# Edits to a minibinder against an EthD domain-containing protein

The target was an EthD domain-containing protein from Pseudonocardiaceae.

Target sequence: MIKYIALYRRPSDPDFDARYLASHLPLVAKTPGLVRTELGRVTRTYLPGFLGDAEPHLIAEMYFESHESMRAALRTPEWKAAGENLAEIGGIELVAMFAAEILDYSAPDADR

Starting minibinder: SKEEIEEIAEEFKKNDGNDEENKKLVRIIERYLREAPITDTVIKRRLESAAEAIKEGDLMMFFVAVSILRKLEQ

Structure prediction before any mutation:
């Protein structure tokens, strides 16, 4: 299983979170192959400076069965629509994006 | 150019198939990386990464690249 991670720095617009929840996440949820989404609001930064002077604010984690499933999902019109909406609500200016493989605690079977 | 970027962005929104628009945008990005005096290394790295993701088919990264290019054009 793999996840696509969107990390958002603090927006200047106080209504960003409301627009994200109301318009962006419903569009993301339409993406074929998406297993689930988890959304977290950062309540505290313990070791600042990792993002330069940016302050992390919101973390969205989108789960997929495999790298192949995720790559196929990123090519869909549903993912395109989510991207267009993200631009419209001002999220592109705030976001860093990652893909990460989910590792097993008891028997990590990742390569190196 | 600014007009070039906006034309491609409008066609991308309208089109169901996006290969031609993606190729055009990648060519613009590669021209900027080659010819423009981009002194901010973070912007340069973000533009390079967006181009690679667009080549891999990530349709959201088209909007990311357009946003970066718009800022370079003011």
């Amino acid at each position: 299983m793999i996840k696509y991670i969107a990390l958002y720095r603090r927006p200047s617009d106080p209504d960003f979170d409301a627009r994200y929840l109301a318009s962006h996440l419903p569009l993301v949820a339409k993406t074929p192959g998406l297993v689930r989404t988890e959304l977290g609001r950062v309540t505290r930064t313990y070791l600042p400076g990792f993002l330069g002077d940016a302050e992390p604010h919101l973390i969205a984690e989108m789960y997929f069965e495999s790298h192949e499933s995720m790559r196929a999902a990123l090519r869909t019109p549903e993912w395109k629509a989510a991207g267009e909406n993200l631009a419209e609500i001002g999220g592109i200016e705030l976001v860093a994006m990652f893909a990460a493989e989910i590792l097993d605690y008891s028997a990590p079977d990742a390569d190196r | 150019s600014k007009e070039e970027i906006e034309e491609i962005a409008e066609e991308f929104k309208k089109n169901d198939g996006n290969d031609e628009e993606n190729k055009k945008l990648v060519r613009i990005i590669e021209r900027y990386l080659r010819e423009a005096p981009i002194t901010d290394t973070v912007i340069k790295r973000r533009l390079e990464s967006a181009a690679e993701a667009i080549k891999e088919g990530d349709l959201m990264m088209f909007f990311v690249a357009v946003s970066i290019l718009r800022k370079l054009e003011q």

All structures and binding outcomes described here were predicted by computer, and none was measured.

## K2I+S67E

In the starting design, the first reference, binder Lys2 had no lasting target contact, while Ser67 in helix 4 hydrogen-bonded to target Glu93. Predicted affinity was higher with K2I+S67E, and this variant became the reference. Ile2 stayed clear of the target, Glu67 lay against target Ile92, and binder Asp58 lost a hydrogen bond to target Tyr4. The longer side chain at 67 may offer useful nonpolar contact, although neither edit was tested alone.

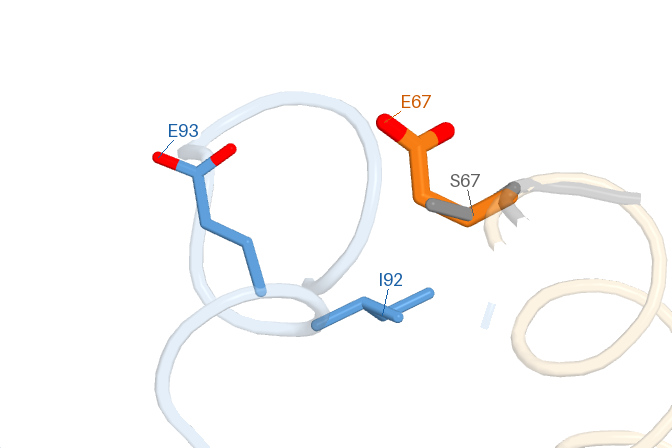
S67E near target Ile92 and Glu93, with the old side chain gray, the new one orange and target residues blue. Throughout, dashed lines are the polar contacts of just the one model drawn; the text counts only contacts that most of the models share.

## D58M+M61F

Binder Asp58, in the loop before helix 4, touched target Leu74 and hydrogen-bonded to Trp79; binder Met61 rested on target Met97. The calculation strongly disfavored the variant. Phe61 still met Met97, but Met58 lay against target Arg71 and Leu74 without the Trp79 bond. Binder Leu59 also lost its backbone bond to Leu74, and Asn15 and Asn18 their bonds to target Lys80. These losses apparently outweighed new polar contacts from binder Asp16 and Arg46.

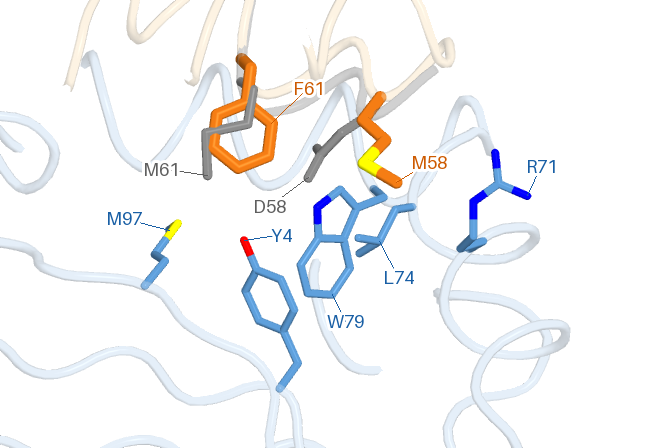
D58M+M61F with target Tyr4, Arg71, Leu74, Trp79 and Met97.

## D58P+M61R

The same binder residues, Asp58 beside target Leu74 and Trp79 and Met61 beside target Met97, became proline and arginine. Predicted affinity was far lower, and the binder could not be placed reliably. Proline lacks a hydrogen-bonding side chain and arginine brings charge to a nonpolar contact, so either could have been responsible.

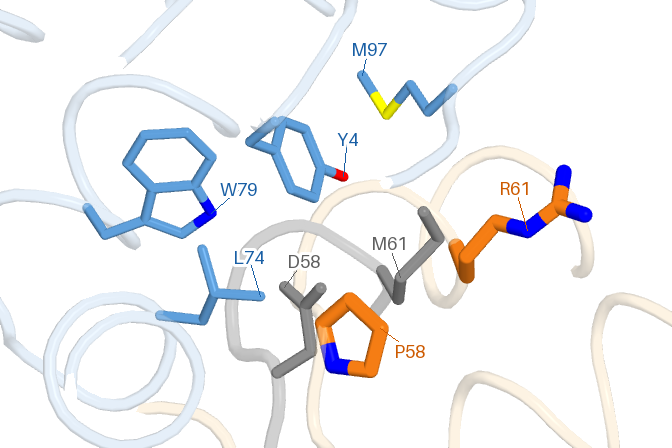
D58P+M61R with target Tyr4, Leu74, Trp79 and Met97.

## E56L+M60S

Binder Glu56 made a backbone hydrogen bond to target Arg75, and Met60 in helix 4 nestled among target Trp79, Ala82, Gly83 and Met97. This pair of edits was heavily disfavored by the calculation. Leu56 preserved the backbone bond, whereas Ser60 reached only Trp79, forming a hydrogen bond with it. Lost nonpolar packing at 60 was the likelier cause, though it was not isolated.

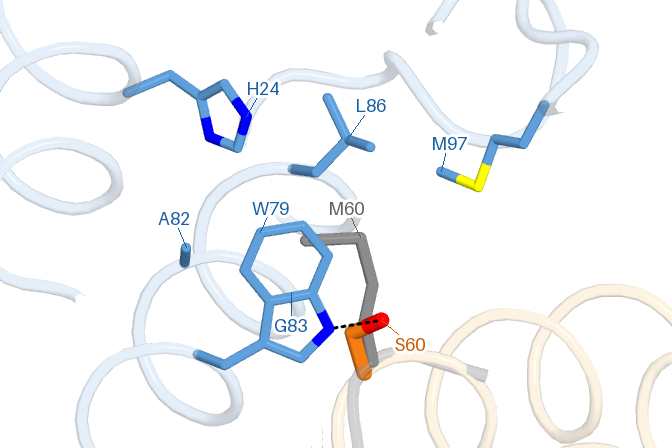
M60S with target His24, Trp79, Ala82, Gly83, Leu86 and Met97.

## D58N

Binder Asp58, touching target Leu74 and bonded to Trp79, was next replaced by its neutral amide. The calculation favored D58N, which became the reference. Asn58 kept both interactions and restored the hydrogen bond to target Tyr4, although binder Met61 lost contact with target Met97. Asparagine can both donate and accept hydrogen bonds and is less costly to bury than aspartate, which may explain the gain.

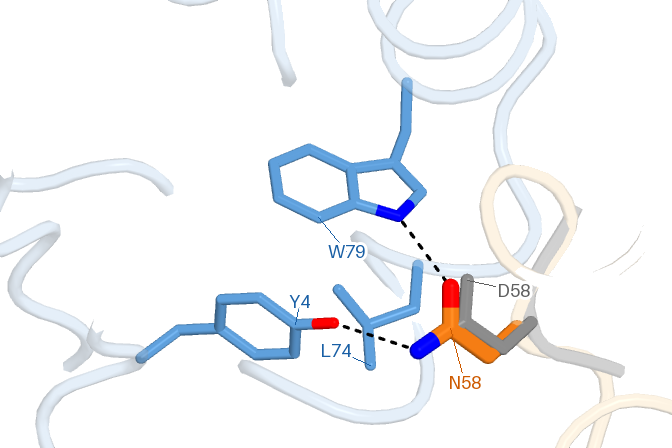
D58N with target Tyr4, Leu74 and Trp79.

## N22M+V64A

Binder Asn22 in helix 2 made no persistent target contact, and Val64 in helix 4 touched target Ile92. Predicted affinity was higher, making this the new reference. Met22 remained outside the interface and Ala64 still met Ile92. Binder Arg46 gained hydrogen bonds to the backbone of target Ile92 and Val95, Met61 regained target Met97, and Asn18 stopped packing against target Lys80. A smaller residue at 64 may have let the helix settle closer, but Met22 could also have contributed.

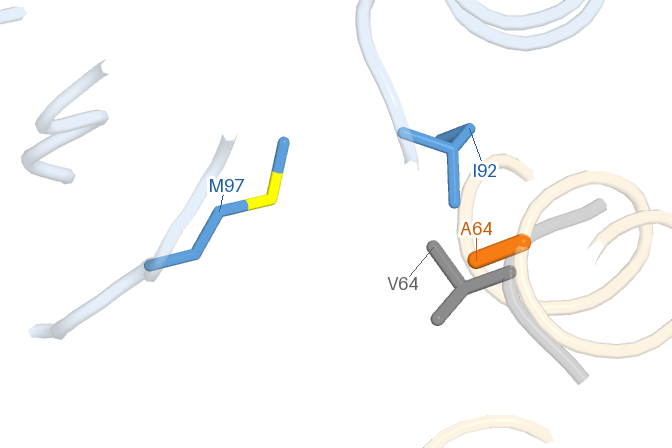
V64A with target Ile92 and Met97.

## N58W+F63Y

Binder Asn58 bonded to target Tyr4 and Trp79 beside Leu74, while Phe63 in helix 4 covered target Lys80, Gly83 and Glu84. With both replaced, predicted affinity fell sharply and no dependable binding arrangement emerged. Tryptophan may have been too bulky for the site at 58, although its effect could not be separated from that of Tyr63.

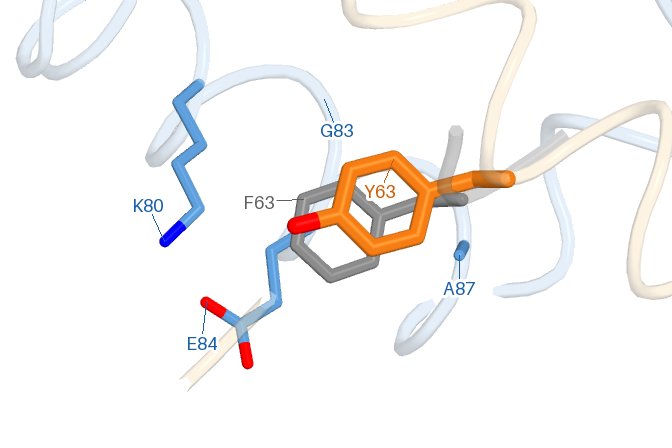
F63Y with target Lys80, Gly83, Glu84 and Ala87.

## E21P

Binder Glu21 in helix 2 lay outside the interface. The calculation was indifferent to E21P, and the reference was retained. Pro21 made no target contact either. Binder Asn18 lost its hydrogen bond to target Lys80, suggesting that this bond mattered little.

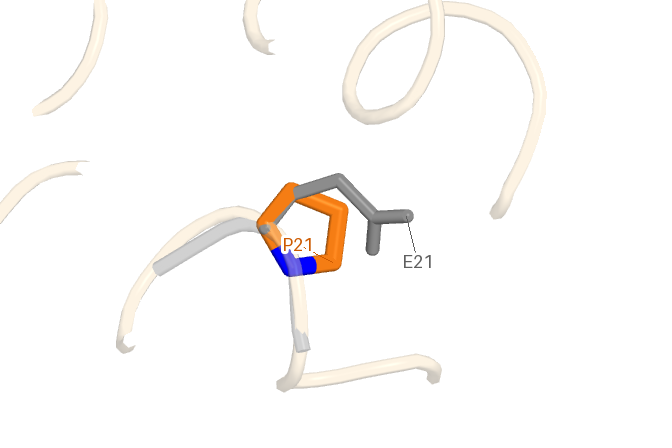
E21P, with no target residue close enough to draw.

## L59I+F63Y

Binder Leu59 in helix 4 formed a backbone-to-backbone bond with target Leu74 and touched Arg75 and Lys80; binder Phe63 lay over target Lys80, Gly83 and Glu84. The calculation disfavored this variant. Ile59 kept leucine's contacts, but Tyr63 traded Lys80 for target Ala87 and Ile92. Binder Arg46 lost its bonds to the target backbone, Ala64 left Ile92, and Glu67 approached the like-charged target Glu93. The added hydroxyl may have displaced the helix, though branching at 59 could have done so too.

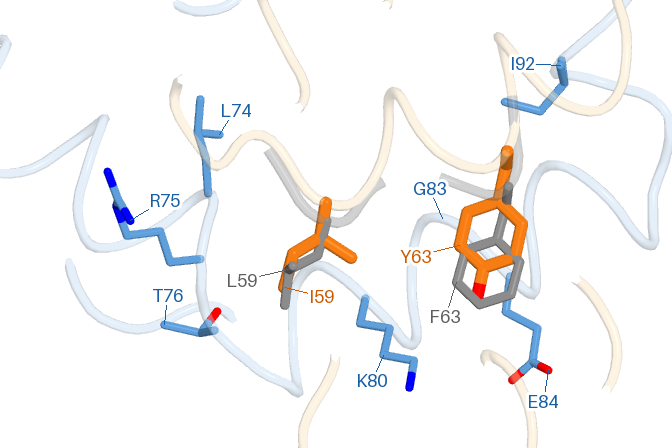
L59I+F63Y with target Leu74, Arg75, Lys80, Gly83, Glu84 and Ile92.

## S1G+E6D

Binder Ser1 at the amino terminus and Glu6 in helix 1 had no regular contact with the target. Predicted affinity was essentially unchanged, so neither edit was kept. Gly1 and Asp6 likewise stayed away from the interface.

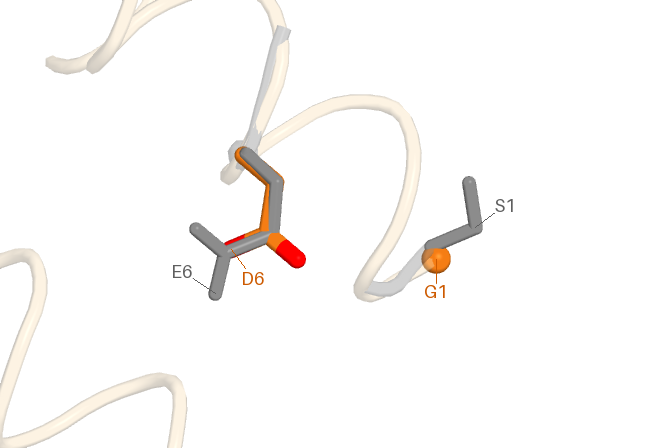
S1G+E6D, with no target residue within drawing range.

## A53Q

Binder Ala53 in helix 3 did not engage the target. A53Q was neither favored nor disfavored by the calculation and was not adopted. Gln53 added no contact, while binder Asn58 lost its bond to target Tyr4 and Met61 its contact with target Met97. Those interactions therefore seemed dispensable here.

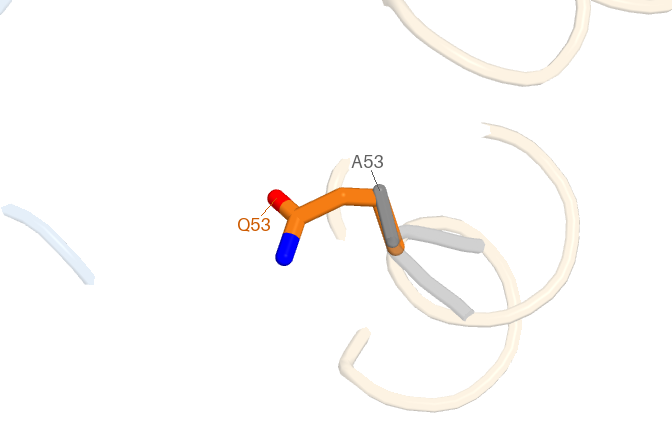
A53Q, with no target residue near enough to show.

## L59V+F63W

Binder Leu59, against target Leu74, Arg75 and Lys80, was shortened, and Phe63, over target Lys80, Gly83 and Glu84, was enlarged. Predicted affinity was much lower. Val59 retained leucine's contacts and added target Trp79, while Trp63 lost Lys80. Tyrosine at 63 had lost it too, hinting that larger rings fit poorly there, but both variants also carried a beta-branched residue at 59.

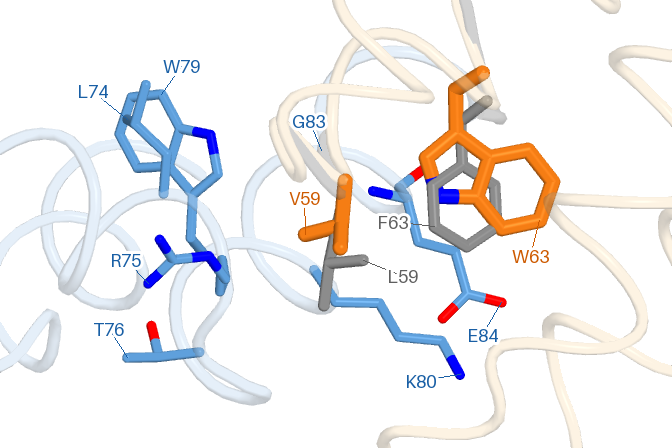
L59V+F63W with target Leu74, Arg75, Trp79, Lys80, Gly83 and Glu84.

## N18A+E67A

Binder Asn18, in a loop, hydrogen-bonded to target Lys80, and Glu67 by now touched target Ala87 and Ile92. The double alanine variant had lower predicted affinity. Ala18 no longer reached the target, and Ala67 kept only Ile92. Since E21P had shed the Asn18 bond without cost, shortening residue 67 was the more plausible cause, though not a demonstrated one.

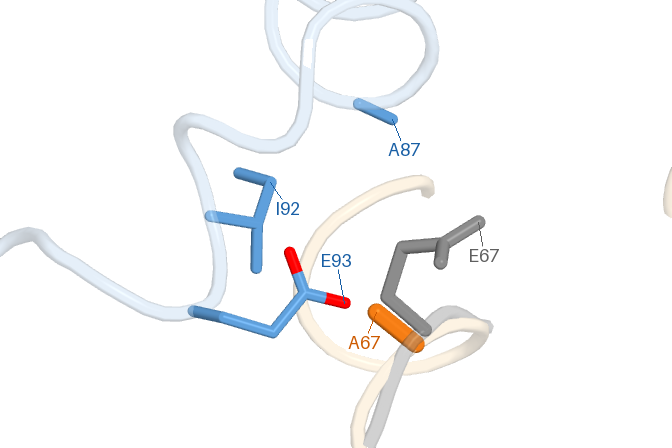
E67A with target Ala87, Ile92 and Glu93.

## N15S

Binder loop residue Asn15 made a backbone hydrogen bond to target Lys80. N15S left predicted affinity about level and was not carried forward. Ser15 made the same bond, as expected of an interaction that does not use the side chain.

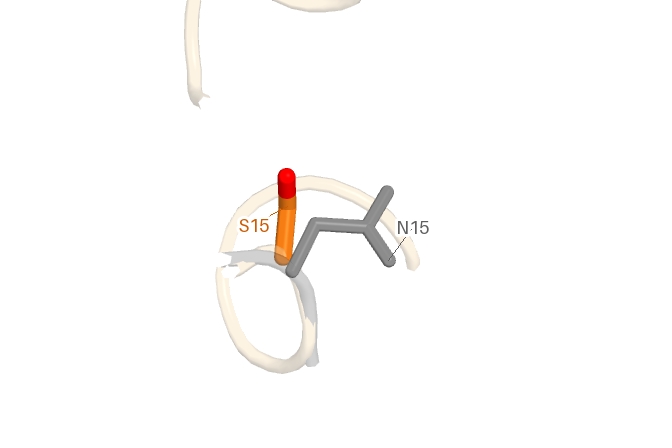
N15S, with no target residue close enough to draw.

## A36K

Binder Ala36 sat in a loop away from the interface. The calculation treated A36K as neutral, and the reference stood. Lys36 found no target partner for its charge.

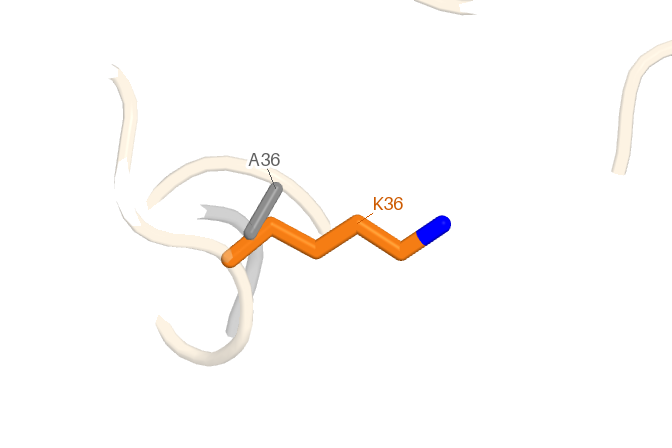
A36K, with no target residue within drawing range.

## K14R

Binder Lys14 in helix 1 had no sustained target contact. Predicted affinity hardly moved with K14R, which was not kept. Arg14 preserved the charge and was similarly unengaged.

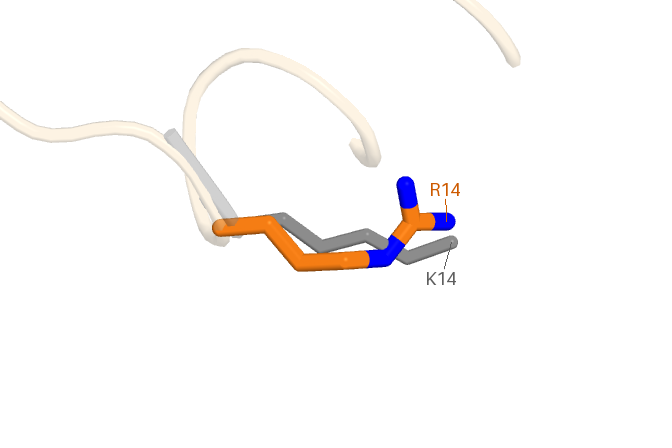
K14R, with no target residue near enough to show.

## N58A

Binder Asn58 touched target Leu74 and hydrogen-bonded to Tyr4 and Trp79. Truncating it to alanine was strongly disfavored by the calculation. Ala58 still touched Leu74 but lost both bonds. This single edit isolated the importance of the side chain at 58. Because A53Q had tolerated losing the Tyr4 bond, the one to Trp79 probably mattered more.

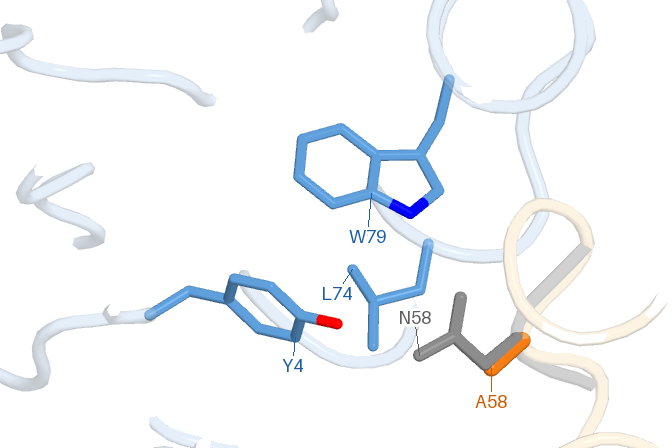
N58A with target Tyr4, Leu74 and Trp79.

## The final design

The best design carried K2I+N22M+D58N+V64A+S67E. Its interface was confidently modelled, and its predicted affinity was far higher than that of the starting design.

Final minibinder: SIEEIEEIAEEFKKNDGNDEEMKKLVRIIERYLREAPITDTVIKRRLESAAEAIKEGNLMMFFAAVEILRKLEQ

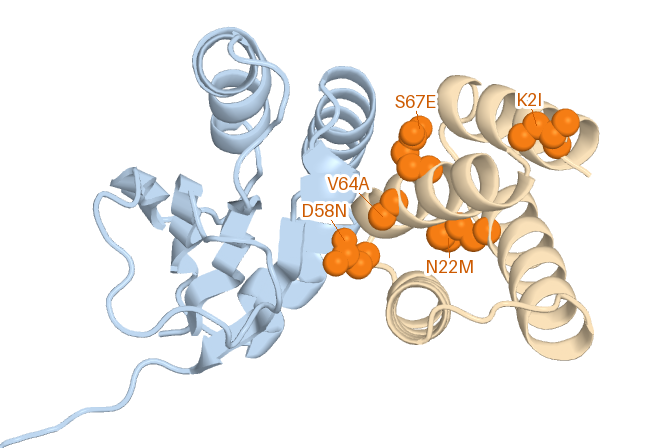
The final complex, with the target pale blue, the binder pale orange and side chains differing from the start shown as orange spheres.

## What the target wants from a binder

Binder helix 4 and the loop before it carried most of the predicted interface. The clearest preference was for a compact polar side chain at 58, with asparagine favored over aspartate, able to bond to target Trp79 and Tyr4. Every variant with alanine, methionine, proline or tryptophan there had far lower predicted affinity.

Evidence along the helix came from paired edits and was less certain. The predictions favored leucine at 59 beside target Arg75 and Lys80, methionine at 60 against Trp79 and Met97, methionine at 61, and phenylalanine at 63 over Lys80, Gly83 and Glu84. Near target Ile92 they favored a small residue at 64 and a longer one at 67, provided its negative charge stayed clear of Glu93.

At the margins, binder Phe12, Lys13, Asn15 and Asn18 engaged target Lys80 and Glu84. Binder Arg46 bonded to the backbone of target Ile92 and Val95, although those bonds also appeared in disfavored variants. The predictions argued against combinations that introduced beta-branching at 59, serine at 60, phenylalanine or arginine at 61, or larger rings at 63, and variants edited only outside the interface offered no predicted gain.